Mutations in a nanobody designed against a death-on-curing family toxin

The target is a type II toxin-antitoxin system death-on-curing family toxin from Actinomycetota: MIYLTRTELLHVAARVLGDEVQVRDHGLLHAASARPQATFGGIDAYPTLAEKAAALLHSLARNHALVDGNKRLALGATIAFLGLNGSRLALSNDEAYELVMRVAAGETNDITQIAGLIASGSQPW

The starting binder is a nanobody, numbered sequentially rather than by an antibody scheme: QLQLVESGGGLVQAGGSMRLSCAASRNINDAAVGWHRQAPGKQRELVAKIYRWFGYYADSVKGRFTISRDNTKNTVYLQMNSLKVEDTAVYYCAASINAGARQYWGQGTQVTVSS

Here is the predicted structure of the unmutated complex.
Amino acid sequence: MIYLTRTELLHVAARVLGDEVQVRDHGLLHAASARPQATFGGIDAYPTLAEKAAALLHSLARNHALVDGNKRLALGATIAFLGLNGSRLALSNDEAYELVMRVAAGETNDITQIAGLIASGSQPW
Amino acid sequence: QLQLVESGGGLVQAGGSMRLSCAASRNINDAAVGWHRQAPGKQRELVAKIYRWFGYYADSVKGRFTISRDNTKNTVYLQMNSLKVEDTAVYYCAASINAGARQYWGQGTQVTVSS
């Protein structure tokens, strides 16, 4: 399993937002990067690739680590994370952005539900 | 089946540069493609991996190595700069699918860095 660090999230941000990435809170960006590896009592809190991707997406879409572009970062990071681990998101760009919009708005808060939407929109190669 | 063929290895002096190529037998545009290396007596380690526009690097090579792809040629490259003797290894190209459950490997290419 390849996880994205804070620095790699910044690289994603640069690629999806262009040249001017403004970080509001580096600590929140780091927290988002660490969430997929979270444990409770030594047990993986997000055992599947889709659940790990959902946790990353949820954190980035809602924690406002950037001044602007948090939703685009959330989508780009989810795509990169899935792809580096051998899965591609099959959702259209509009469908994927709509998922991110609902998460950011608080309309979809359950990680299991988000993971289900990611898994149904993901394909093995 | 996917076949991967590495090329570009050889002997180079420390501080020098070298470019490795990994040619795929079919379209790899949505595959994660990586370079691994194995030095004598060591475990094989991931060096770099690319998916679409995003490149991942091991700490030991950050700033010195660059992974890139040419989708028109189904080819992934590893540009290696500021080479060190400890970079001496057999370098393998690998493509990862099914959340890493299936990997395709090339035969490897030797890189030898002399002091």

All structures and effects on binding described here are inferred by computation, and none has been measured.

The first variant carries the binder mutations Y51D in CDR2 and I97V in CDR3. The starting design cannot be placed reliably on the target, so neither original residue has known contacts. The variant is predicted to bind more weakly, and the start remains the running best. Its placement is also uncertain, leaving no contacts to explain the decline.

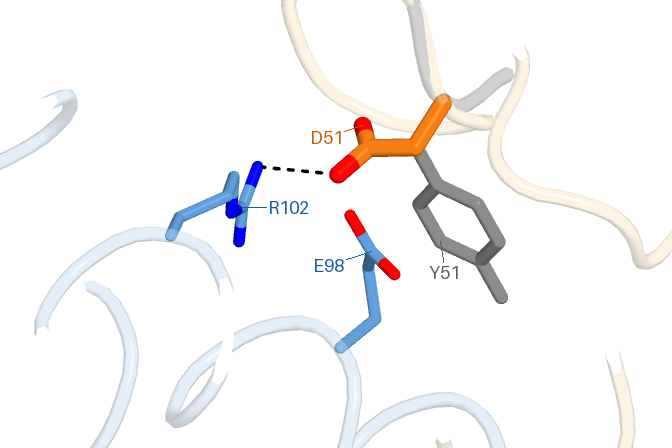
Y51D near target E98 and R102, with the earlier binder laid onto the new pose, the old side chain in gray, the new one in orange and target residues in blue. Only one of the repeated predictions is pictured each time, with dashes for its possible hydrogen bonds; the text goes by what most predictions agree on, which may be fewer bonds.

A31V in CDR1 and R52Q in CDR2 are also made on the starting design, with its contacts undefined. Computed binding goes up sharply, and this variant becomes the running best. Binder V31 now packs against target W125, while binder Q52 only grazes target I79. The added hydrophobic contact with the indole ring is the likelier cause, although the mutations are not tested separately.

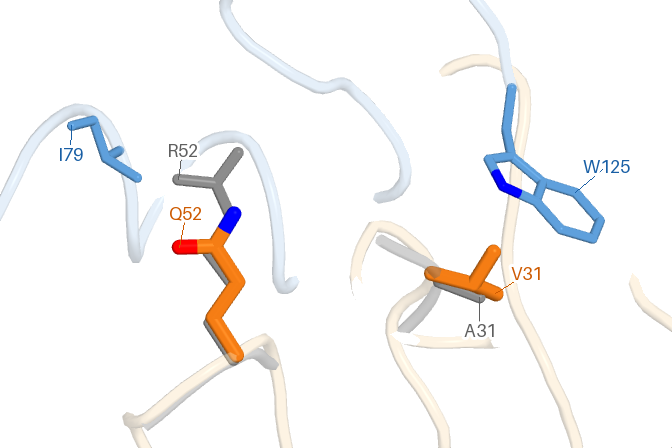
A31V and R52Q with target I79 and W125.

Two neighbors in CDR1 change next, through D30W and V31I. Beforehand, the aspartate lies against target R88 and the valine against target W125. Predicted affinity increases, and both mutations are carried forward. Each new residue keeps the same partner, although binder L2 loses contact with target W125, and binder W53 with target G76. Tryptophan may offer the arginine a broad aromatic face, and isoleucine may cover more of the target's indole. Either could account for the gain.

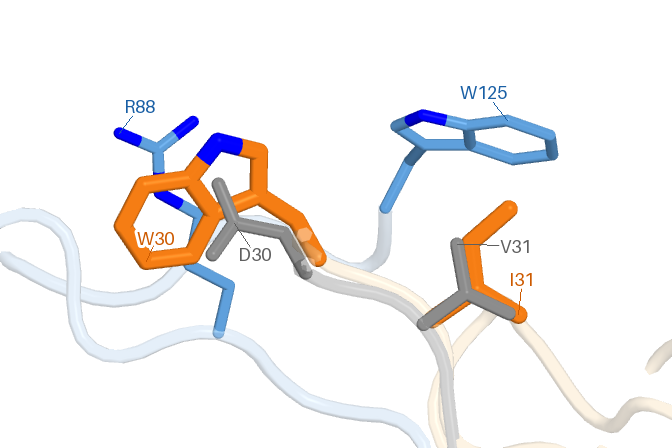
D30W and V31I beside target R88 and W125.

W30M replaces the tryptophan resting on target R88, and S96F replaces a CDR3 serine at the edge of target G86. The result is a much poorer predicted binder and is set aside. The methionine still meets R88, but the phenylalanine finds no lasting partner. The cost may lie in removing the ring beside the arginine, or in adding bulk that CDR3 cannot use.

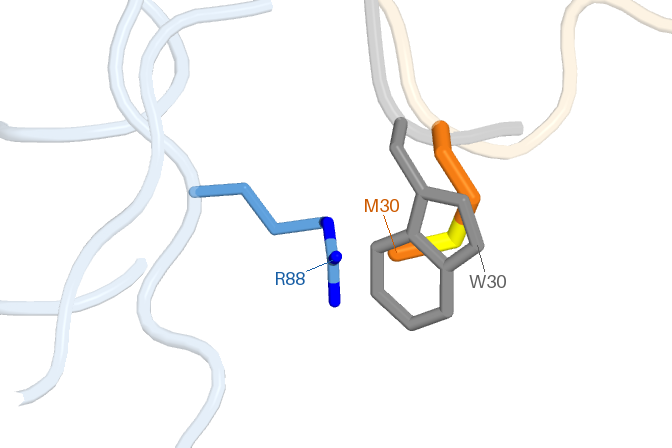
W30M next to target R88.

The next variant combines F54Y with G100Y. Binder F54, in CDR2, sits among target L4, E8, V12, A80 and L84, and binder G100, in CDR3, brushes target N85 and G86. The modelled interface deteriorates severely, and the nanobody no longer has a dependable placement. A hydroxyl may be unwelcome in the mostly nonpolar patch around F54, or the loop may lack room for a ring where it had glycine.

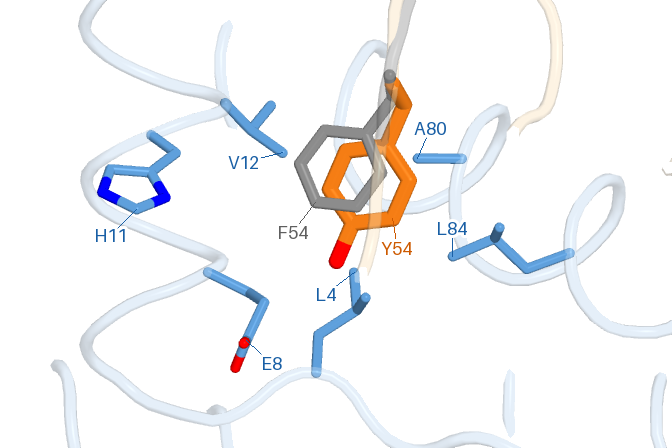
F54Y among target L4, E8, H11, V12, A80 and L84, with the variant laid onto the earlier design's pose.

K49V and A99T alter two hydrogen-bonding residues. The CDR2 lysine lies along target I2 and L84 and bonds to the L84 backbone, while the CDR3 alanine bonds through its own backbone to that of target G86. Predicted affinity decreases greatly, and no reliable pose remains. Valine has neither the reach nor the amino group of lysine, and a branched threonine might disturb the backbone pairing, so both are plausible causes.

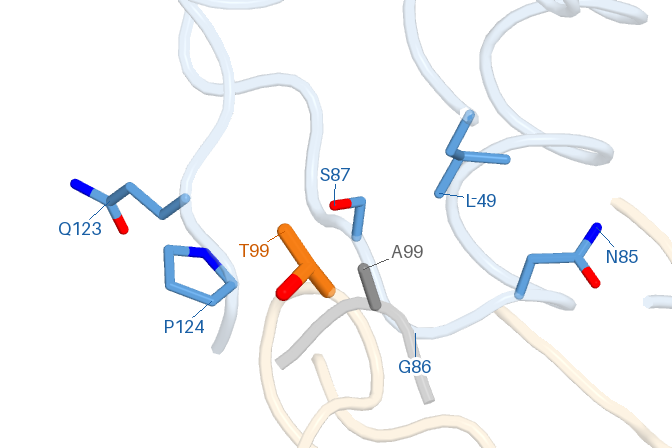
A99T near target L49, N85, G86, S87, Q123 and P124, with the variant superimposed on the earlier pose.

Y56W enlarges a CDR2 tyrosine that touches target I2, E8 and L84, and I97L reshapes an isoleucine that touches target W125. Computed binding goes down, so neither is kept. The tryptophan retains I2 and L84 and hydrogen-bonds to E8, and the leucine forms a backbone-to-backbone bond with W125. Elsewhere, binder A32 shifts from target L84 to W125, and binder W53 and A99 gain packing against target G76 and G86, respectively. These contacts do not readily explain the loss.

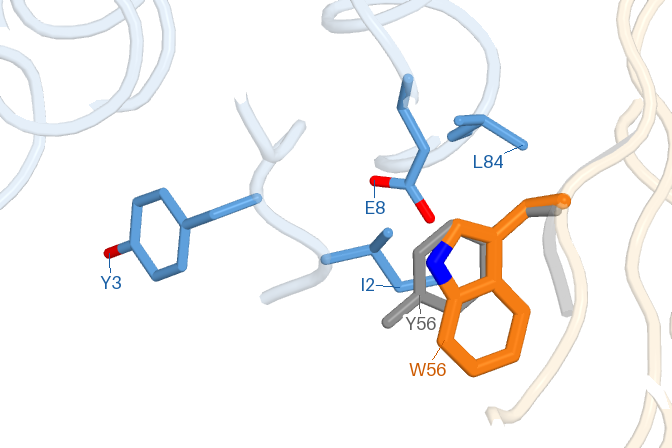
Y56W with target I2, Y3, E8 and L84.

Y51F is then paired with N98G. The tyrosine rests on target G83 and L84, and the CDR3 asparagine packs against target P124, with a hydrogen bond between their backbones. This variant is predicted to bind far more weakly and cannot be positioned with confidence. Glycine may make CDR3 too flexible to hold its backbone against the target, though the missing tyrosine hydroxyl could also contribute.

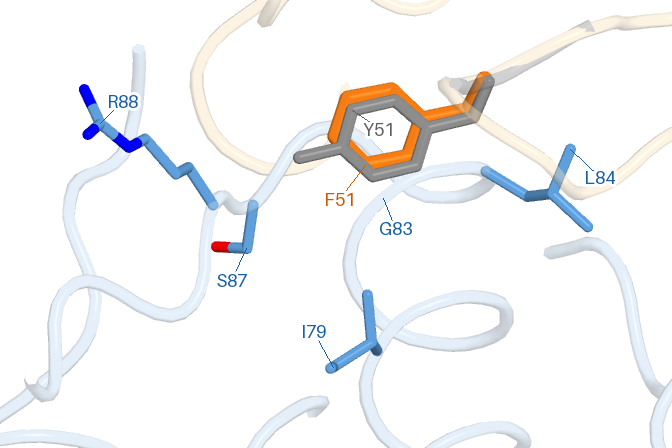
Y51F near target I79, G83, L84, S87 and R88, with the variant laid onto the earlier pose.

Within CDR2, Q52R restores the starting arginine in place of a glutamine that by now has no stable contact, and Y56H changes the ring lying against target I2, E8 and L84. The variant is predicted to bind more tightly and becomes the running best. The arginine only skims target I79. The histidine keeps I2 and L84 and hydrogen-bonds to E8, which loses its salt bridge to binder K62. A compact polar ring may suit this partly charged site. However, tryptophan also bonded to E8 in a variant that fared worse, so the bond guarantees nothing, and the arginine may share the credit.

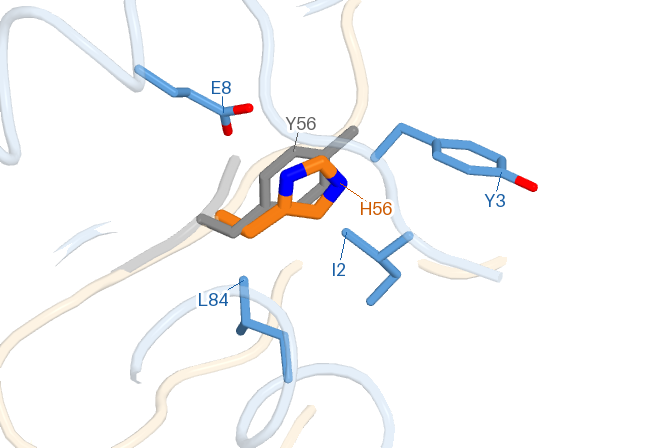
Y56H with target I2, Y3, E8 and L84.

On this new background, G55Y and N98Y introduce two tyrosines. The CDR2 glycine lies just within reach of target E8, and the asparagine's backbone now bonds to that of target G86. Computed binding goes down steeply, leaving the pose unresolved. One or both rings probably crowd a place where the binder's main chain runs close to the target.

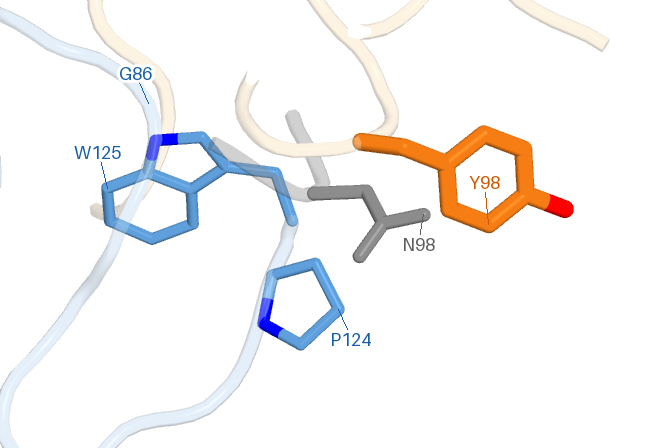
N98Y near target G86, P124 and W125.

W30Y and I31W revisit the CDR1 residues that meet target R88 and W125, respectively. Together they give a far poorer predicted binder, with no trustworthy placement. Tryptophan may be too large for the space that isoleucine fills, and tyrosine may cover the arginine less well.

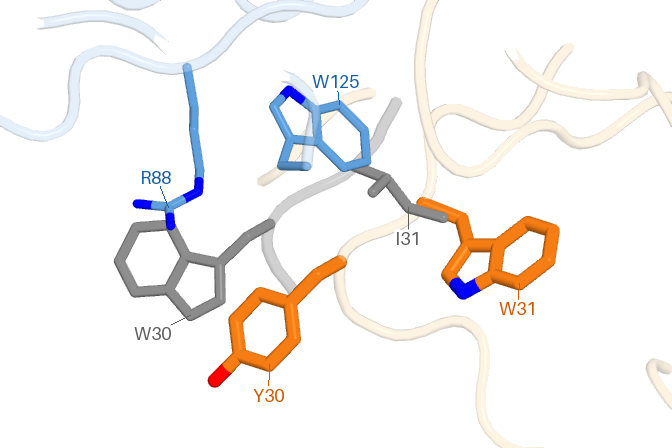
W30Y and I31W beside target R88 and W125.

Another variant joins F54S to G100Y. The phenylalanine still occupies the patch formed by target L4, E8, V12, A80 and L84, and the glycine lightly touches target N85 and G86. Predicted affinity decreases sharply, and the model settles on no clear pose. Serine would leave the nonpolar patch largely uncovered. Yet both variants containing G100Y suffer alike despite very different residues at position 54, which casts suspicion on the shared mutation.

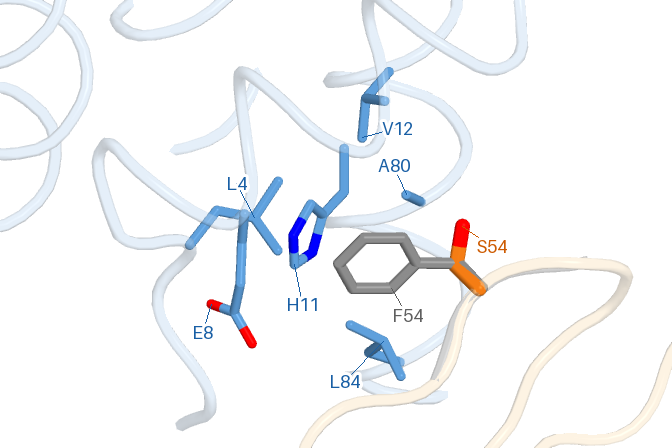
F54S among target L4, E8, H11, V12, A80 and L84, with the variant superimposed on the earlier pose.

W30F and Y51F put phenylalanine in place of the tryptophan on target R88 and the tyrosine on target I79, G83 and L84. The modelled interface deteriorates, and the running best stands. Both new rings keep the same partners, so the contacts offer little explanation. One possibility is that phenylalanine, smaller and less electron-rich than tryptophan, interacts less favorably with arginine.

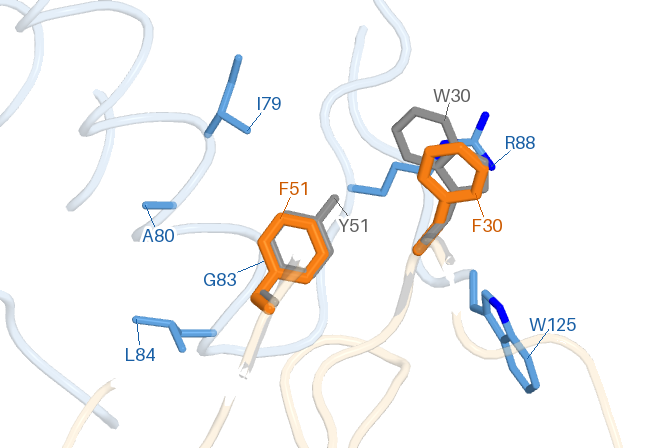
Y51F and W30F with target I79, A80, G83, L84, R88 and W125.

Y51F also appears alongside F54L. The original tyrosine contacts target I79, G83 and L84, and the original phenylalanine contacts target L4, E8, V12, A80 and L84. Computed binding is essentially unchanged, and the variant is not adopted. Binder F51 adds target A80 to its partners, binder L54 retains only target E8, and binder H56 loses target L84. Unless the mutations offset each other, neither the hydroxyl at position 51 nor the ring at 54 seems essential. That points toward N98G and W30F as the costlier changes in the earlier Y51F variants.

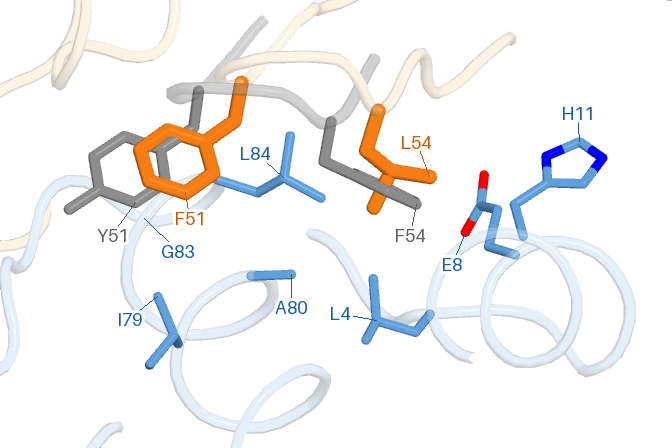
F54L and Y51F with target L4, E8, H11, I79, A80, G83 and L84.

R26N shortens a CDR1 arginine that lies against target W125, while H56F replaces the histidine that touches target I2 and L84 and bonds to E8. The pair is predicted to bind more weakly. The asparagine makes no persistent contact, and the phenylalanine touches all three of the histidine's partners without the hydrogen bond. Binder W53 and F54 gain target G76 and H11, respectively, and binder K62 regains its salt bridge to target E8. These additions apparently fail to make up for the lost arginine packing, the lost hydrogen bond, or both.

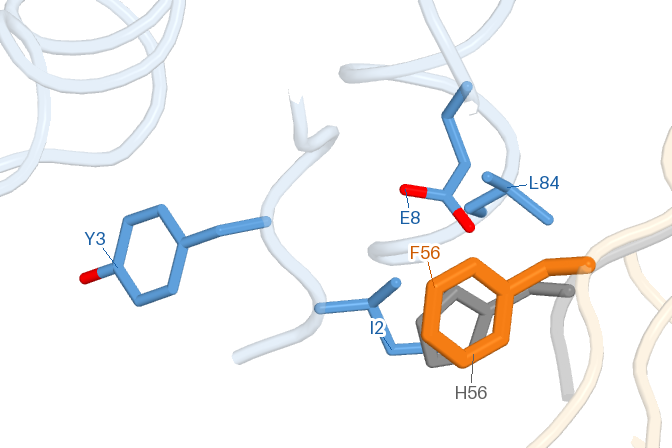
H56F with target I2, Y3, E8 and L84.

In CDR3, S96T changes the serine that grazes target G86, and N98M changes the asparagine whose backbone bonds to that same glycine. Predicted affinity stays about level, and the running best is retained. The threonine lightly touches target N85 and G86. The methionine keeps the backbone bond, adds another to target P124 and packs against that proline, while binder W53 picks up target G76. Bonding through the main chain may be why position 98 accepts methionine, even if flexible glycine or bulky tyrosine might upset the loop.

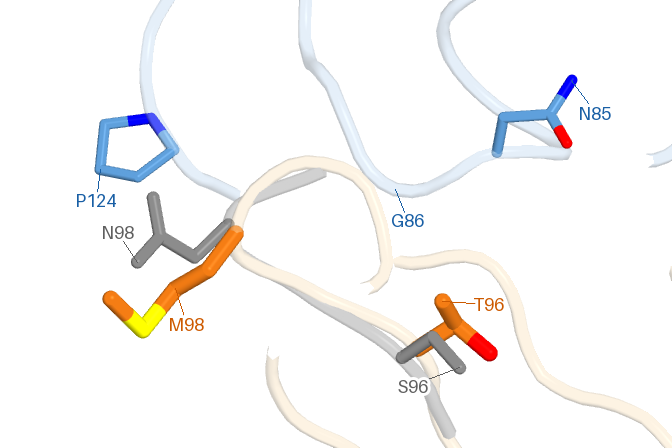
N98M and S96T near target N85, G86 and P124.

I31A trims the isoleucine on target W125, and A99V enlarges the alanine paired with the backbone of target G86. The modelled interface deteriorates greatly, to the point that the pose is uncertain. Alanine at position 31 also accompanied the unplaced starting design and may be too short to engage the indole. Valine at 99, like the earlier threonine, branches next to the backbone and could distort the pairing.

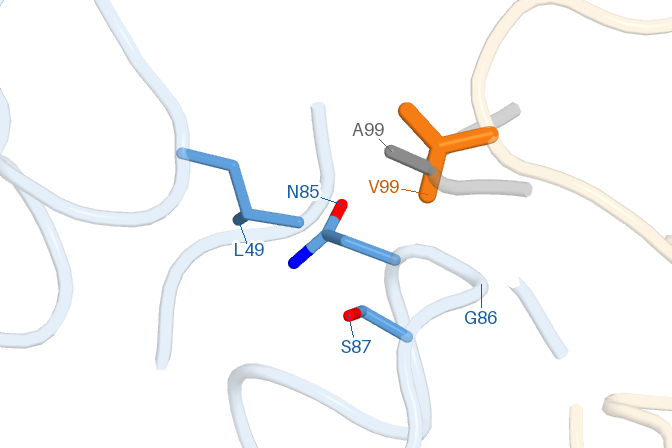
A99V near target L49, N85, G86 and S87.

I31V and Y51W shrink the side chain against target W125 and expand the one against target I79, G83 and L84. This is a much poorer predicted binder. The tryptophan keeps the tyrosine's partners and adds target A80, but the valine has no steady hold on the target. Because valine reached W125 in an earlier design, the larger ring may be shifting the nanobody enough to pull a shorter side chain out of range.

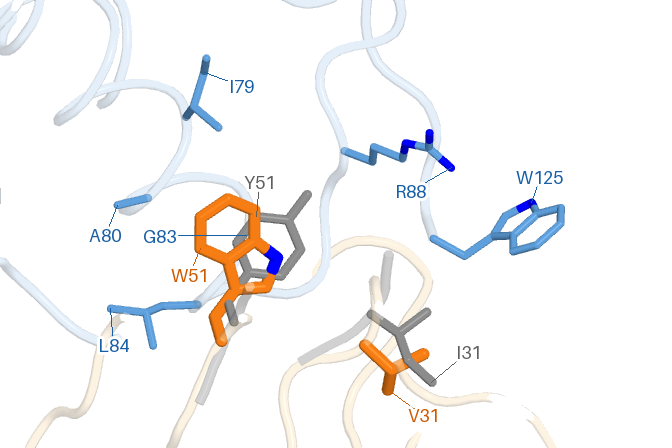
Y51W and I31V with target I79, A80, G83, L84, R88 and W125.

R26G and I31L alter two CDR1 residues that both lean on target W125. Computed binding goes down by a wide margin. The leucine still reaches W125, whereas the glycine makes no stable contact. Both variants that remove binder R26 lose ground, suggesting that its packing matters, though a looser loop or the different branching of leucine could also be responsible here.

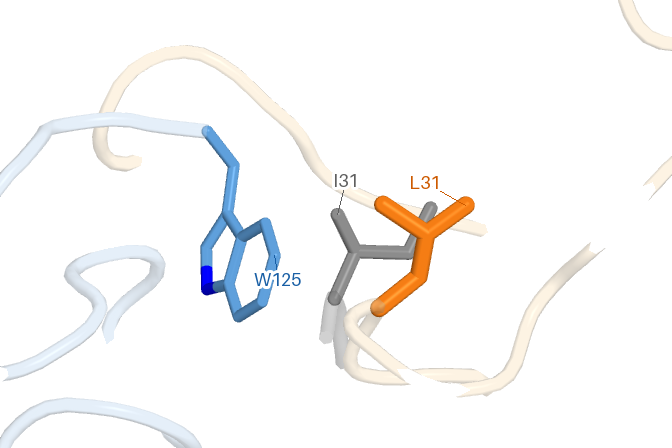
I31L beside target W125.

The best design overall is the one produced by Q52R and Y56H. It differs from the start by D30W, A31I and Y56H, has a confidently modelled interface, and is predicted to bind far more tightly.

Its sequence is: QLQLVESGGGLVQAGGSMRLSCAASRNINWIAVGWHRQAPGKQRELVAKIYRWFGHYADSVKGRFTISRDNTKNTVYLQMNSLKVEDTAVYYCAASINAGARQYWGQGTQVTVSS

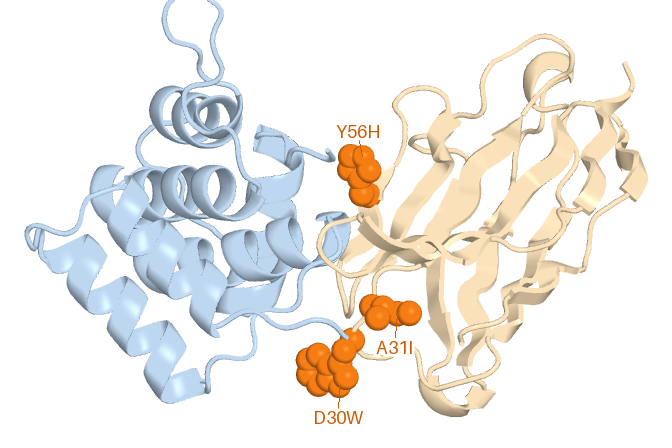
The whole final complex, with the target in pale blue, the binder in pale orange and side chains that differ from the start as orange spheres.

The predictions favor a binder that engages this target with all three loops. In CDR1, they favor a large aromatic residue at position 30, preferably tryptophan, against target R88. Target W125 is best met by a medium-sized, branched hydrophobic residue at 31, preferably isoleucine, supported by binder L2, R26 and I97.

In CDR2, the favored side chains cover a largely nonpolar surface around target L84. Binder K49 packs there and bonds to the backbone, a six-membered aromatic ring at 51 covers target I79, G83 and L84, and binder W53, which is never varied, lies on target V12, R15 and V16. Position 54 appears to want a hydrophobic residue, either phenylalanine or leucine. Histidine at 56 combines packing on target I2 and L84 with a hydrogen bond to target E8. CDR3 contributes backbone hydrogen bonds from positions 98 and 99 to target G86, so preserving its shape seems more useful than enlarging its side chains.

Since the mutations come in pairs, individual preferences remain inferences. With that reservation, the predictions disfavor large rings at binder positions 55, 96, 98 and 100, glycine at 98, branching at 99, very small or very large residues at 31, and removal of R26 or K49. Additional contacts alone are no assurance of higher predicted affinity.